The target was a DUF2262 domain-containing protein from Ruminococcus, possibly a single domain of it: MDKIRYNEEQEAFEISYEIWGKPVKVLFYMEDQQDIMDNISDIADKLGRVERNKSKLAEIIKRDGKYDKKKYPLLTSAQIEEIMEIESAFVDEDDDGLVLSISVSAKNGALGEGVMIELLGDGSIEVSCEGKIC

The starting nanobody, numbered sequentially along the chain: QVQLQESGGGLVQAGGSLRLSCAASGRGLRSLIMGWYRQAPGKERELVATINWRGRANYADSVRGRFTIARDNAKNTVYLQMNSLNPEDTAVYYCNARRPPFSPGSGFNYWGQGTQVTVSS

All structures and binding effects described here were computed and would need confirmation by experiment.

The first design was S31N+S106Y+F108V. In the nanobody's CDR1, S31 had touched target Y29 and hydrogen-bonded to target D92. In CDR3, S106 had grazed target E113, and F108 had rested on target G114, V115, M116 and E130. The combination was expected to reduce affinity sharply. No reliable binding arrangement emerged, and no single substitution could be blamed.

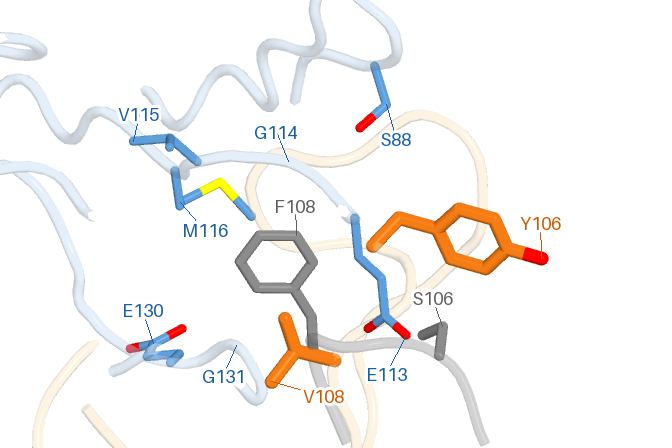
F108V and S106Y on the earlier pose near target E113, M116 and E130, with old side chains gray, new ones orange and target residues blue. The close-ups each come from a single predicted structure, whose polar contacts are dashed; the text follows the consensus of the predictions, so the two can differ.

In L29F+F102I, the CDR1 leucine had brushed target D92 and D94, while the CDR3 phenylalanine had lain against target S103 and M116. This pair was expected to hurt. I102 sat by target K25 and S88 instead, F29 made little contact, and CDR1 lost hydrogen bonds to target D92 and D94, a possible source of the cost.

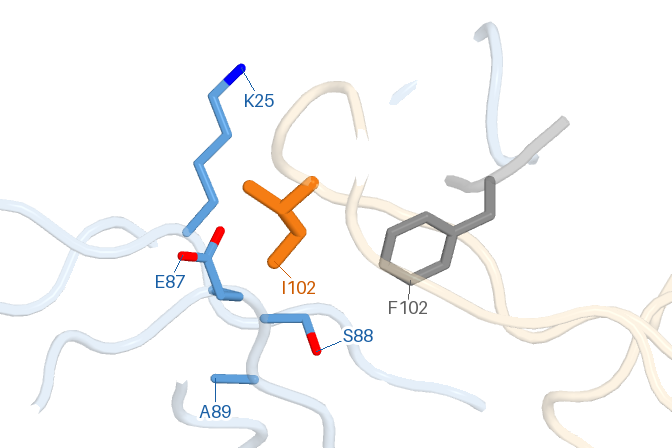
F102I near target K25 and S88, with the old binder overlaid on the new pose.

S31D alone replaced the serine that bonded to target D92. A large loss of affinity was expected. The complex could not be modelled with confidence, but repulsion between neighboring carboxylates was a plausible cause.

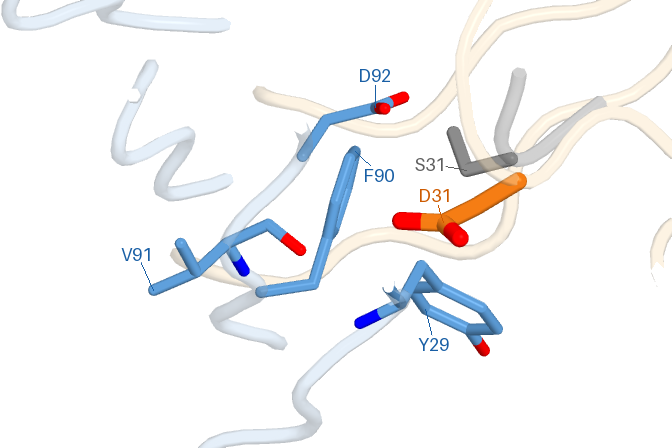
S31D on the earlier pose beside target Y29 and D92.

R30Q+G107A+F108N altered a CDR1 arginine paired with target E31 and E93, a CDR3 glycine whose backbone bonded to target E113, and the ring over target M116. Together they were expected to hurt badly. No dependable pose was found; losing either the positive charge or the aromatic surface could have contributed.

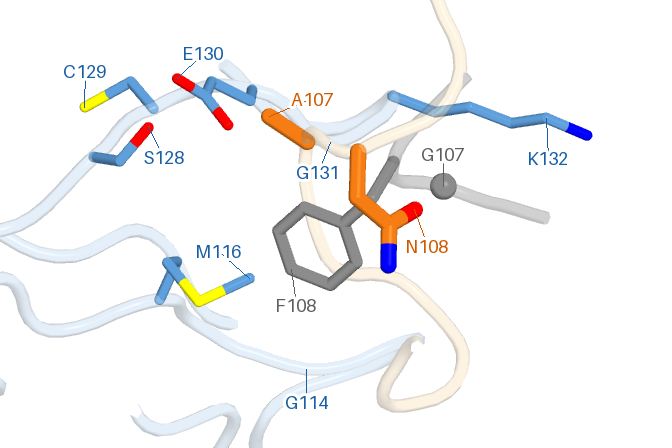
F108N and G107A on the earlier pose near target G114, M116 and E130.

P100G+F102E changed CDR3 where proline had contacted target Y29 and phenylalanine had met target S103 and M116. The pair was expected to enhance affinity and became the running best. The backbones of G100 and E102 bonded to target Y29 and Q10, respectively, and binder R99 gained a salt bridge to target E118. Glycine's flexibility may have let the loop resettle, though neither substitution was tested alone.

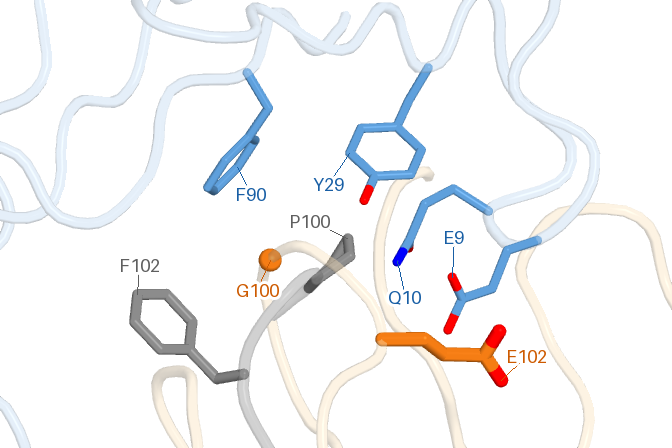
F102E and P100G near target Q10 and Y29, with the old binder overlaid on the new pose.

In CDR2, R56T shortened an arginine that had formed a salt bridge with target E11. Affinity was expected to stay about the same, and the substitution was not kept. Threonine hydrogen-bonded to the same glutamate, suggesting that a neutral donor could suffice.

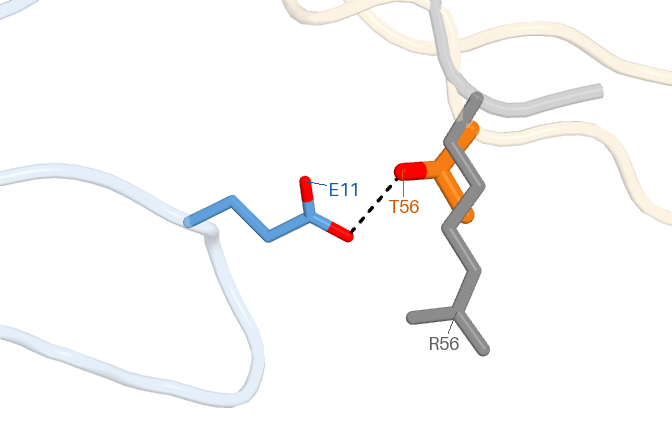
R56T beside target E11.

Next came R27N+G28P+S106R. In CDR1, R27 had lain on target L120 and paired with target E118 and E126, and the G28 backbone had bonded to target D94; binder S106 had no stable partner. Reduced affinity was expected. N27 and R106 only skimmed the target, and P28 had no lasting contact. Asparagine lacks arginine's reach and charge, and proline has no backbone NH, so the CDR1 losses probably mattered.

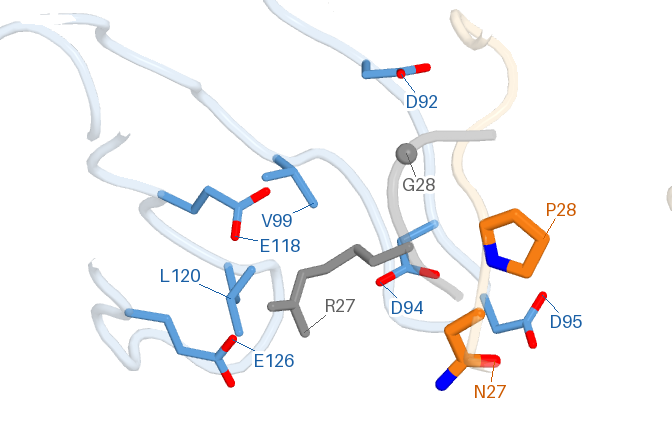
R27N and G28P near target D94, E118, L120 and E126.

G28L+L29I+R99G replaced the glycine bonded to target D94, its lightly engaged neighbor, and the CDR3 arginine that touched target F90 and paired with target E118. These were expected to hurt severely. The nanobody shifted, L28 and I29 made no sustained contact, and G99 bonded through its backbone to target Y29. Binder R27 also lost its hold on target L120 and E126, so the damage seemed to extend beyond the substituted sites.

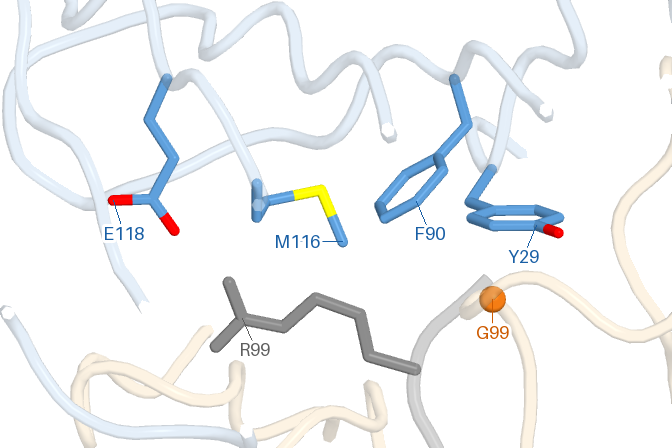
R99G near target Y29, F90 and E118.

S106F placed a ring in CDR3 where serine had held no lasting contact. It was expected to help and joined P100G+F102E in the running best. F106 settled against target E87, S103, E113 and G114, probably burying surface that serine was too small to cover.

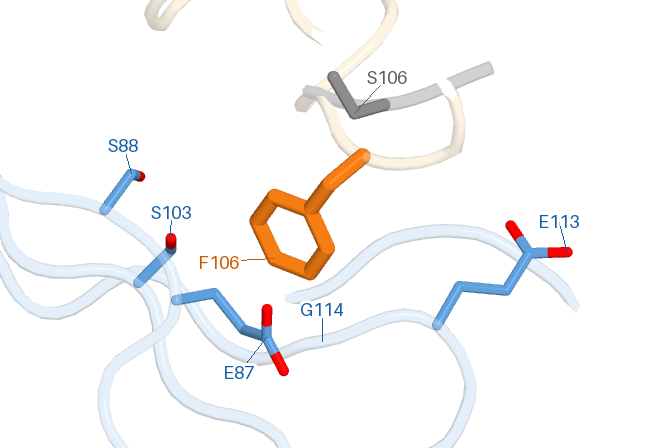
S106F among target E87, S103, E113 and G114.

R99H exchanged the arginine that contacted target F90, S101 and E118. Little change in affinity was expected, and the running best stood. Histidine lay against target F90 and M116, while the backbones of binder L29 and R30 gained bonds to target D92. These gains may have offset the lost salt bridge and the bonds surrendered by binder G28 and S31.

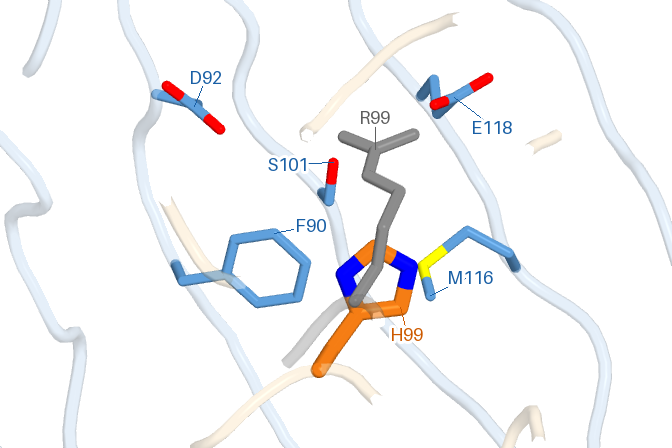
R99H near target F90, M116 and E118.

In R27K+S31H+P101D, the arginine had paired with target E118 and E126, the serine had bonded to target D92, and the CDR3 proline had nestled against target L27, S88 and F90. The expected result was a steep reduction in affinity. K27 turned to target D96, H31 still bonded to target D92, and D101 made only glancing contacts. Trading proline for a charge on a largely nonpolar patch was one likely cost, and losing arginine's pairings another.

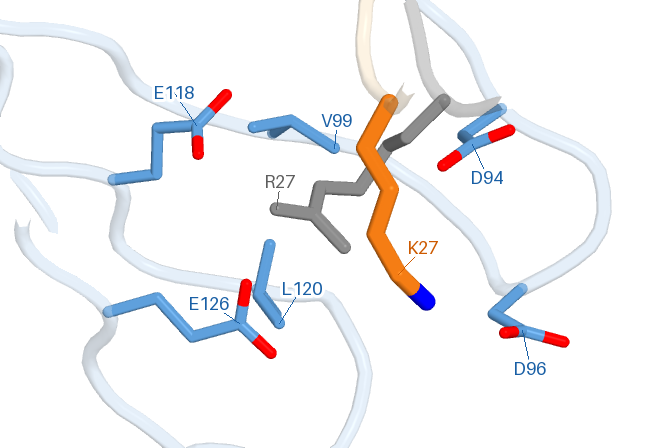
R27K near target D96, E118 and E126.

R54G+F108Y removed a CDR2 side chain bonded to the backbone of target E11 and E31, and added a hydroxyl to the ring touching target M116, C129 and E130. This design was expected to hurt greatly. G54 lost contact, and binder W53 let go of target E11. Y108 left target M116 and bonded to the backbone of target C129. A loosened CDR2 or a displaced ring could each have been responsible.

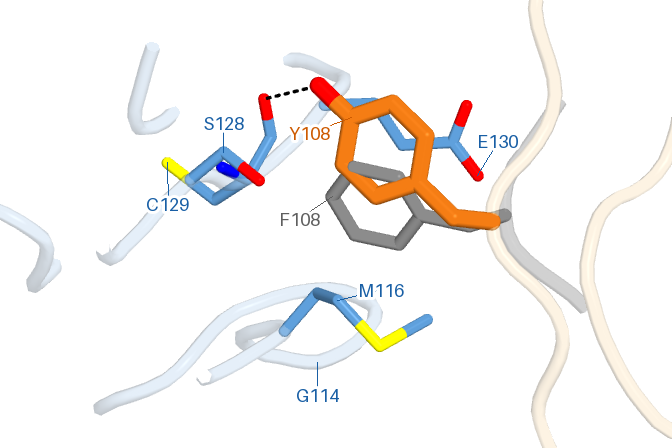
F108Y near target M116, S128, C129 and E130.

S31D was then tried on the running best, where the serine still touched target Y29 and bonded to target D92. Again it was expected to reduce affinity greatly. This time the model showed D31 close to target D92 without the hydrogen bond, supporting charge repulsion as the explanation.

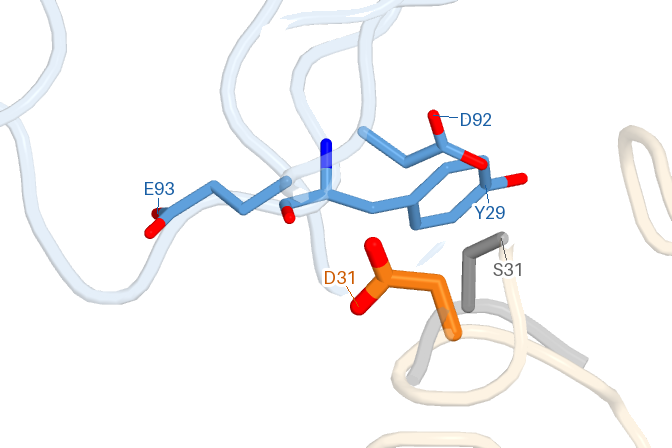
S31D near target Y29, D92 and E93.

R54K+R99H+E102F changed the arginine bonded to the backbone of target E11 and E31, the arginine on target F90 and E118, and the glutamate whose backbone bonded to target Q10. The set was expected to enhance affinity and became the running best. K54 formed a salt bridge with target E31, H99 touched target F90, and the restored F102 covered target F90, S103 and M116. Since R99H alone had been roughly neutral, the gain probably involved the lysine, the phenylalanine or their interplay with it.

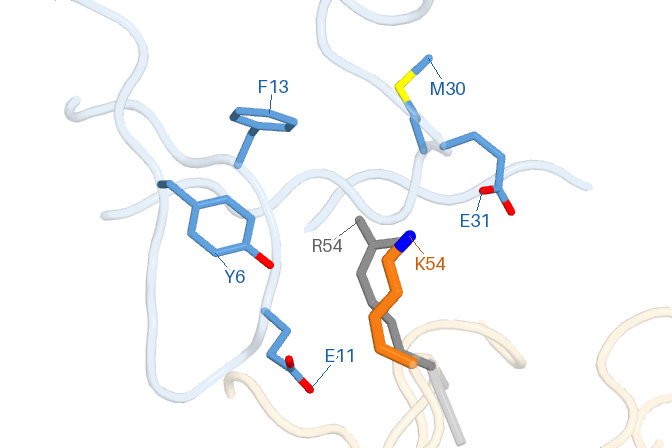
R54K near target E11 and E31.

H99T put a small, branched side chain in place of the histidine resting on target F90. It was expected to hurt considerably. T99 still touched target F90 and also reached M116, so local contacts explained little. Binder L29 and R30 lost their backbone bonds to target D92, perhaps because threonine supported the neighboring loop less well than the larger histidine or arginine.

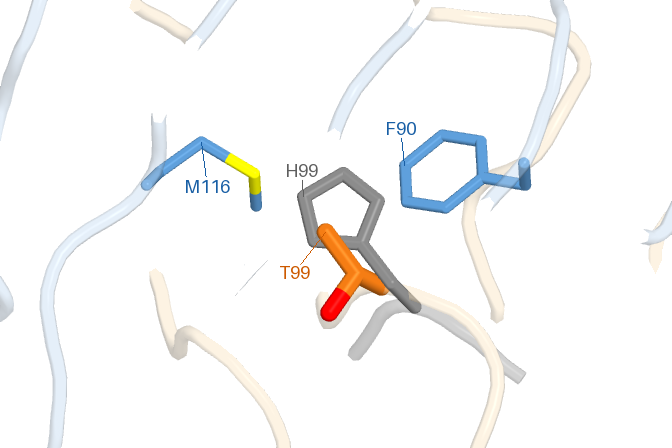
H99T beside target F90 and M116.

The best design overall was R54K+R99H+P100G+S106F, with position 102 back at phenylalanine. Its modelled interface was confident, and it was expected to bind far more tightly than the starting nanobody.

Its sequence was: QVQLQESGGGLVQAGGSLRLSCAASGRGLRSLIMGWYRQAPGKERELVATINWKGRANYADSVRGRFTIARDNAKNTVYLQMNSLNPEDTAVYYCNARHGPFSPGFGFNYWGQGTQVTVSS

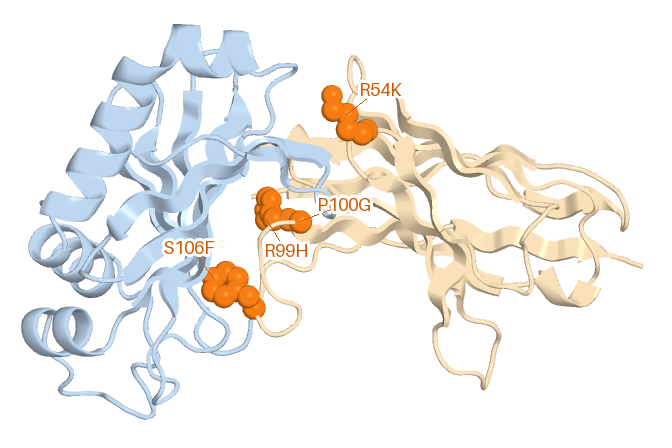
The final complex, with the target pale blue, the binder pale orange and side chains differing from the start as orange spheres.

The predictions favored a binder that covered this target's exposed strands with rings and met the surrounding acids with positive or hydrogen-bonding groups. In CDR3, P101, F102, F106 and F108 spread over target L27, Y29, F90, S103, V115 and M116. Phenylalanine at binder position 106 had the clearest individual support, while glycine at 100 helped as part of a pair. Position 99, over target F90, accepted histidine or arginine.

In CDR1, the predictions favored arginine at 27 for target E118 and E126, and a small, neutral serine at 31 near target D92. In CDR2, W53 lay against target Y29 and M30, lysine at 54 paired with target E31, and either arginine or threonine at 56 served target E11.

The clearest things to avoid were aspartate at binder position 31 and threonine at 99. Replacing binder R27, G28, R30, P101 or F108, or removing the side chain at 54, was also disfavored, though only in combination with other substitutions.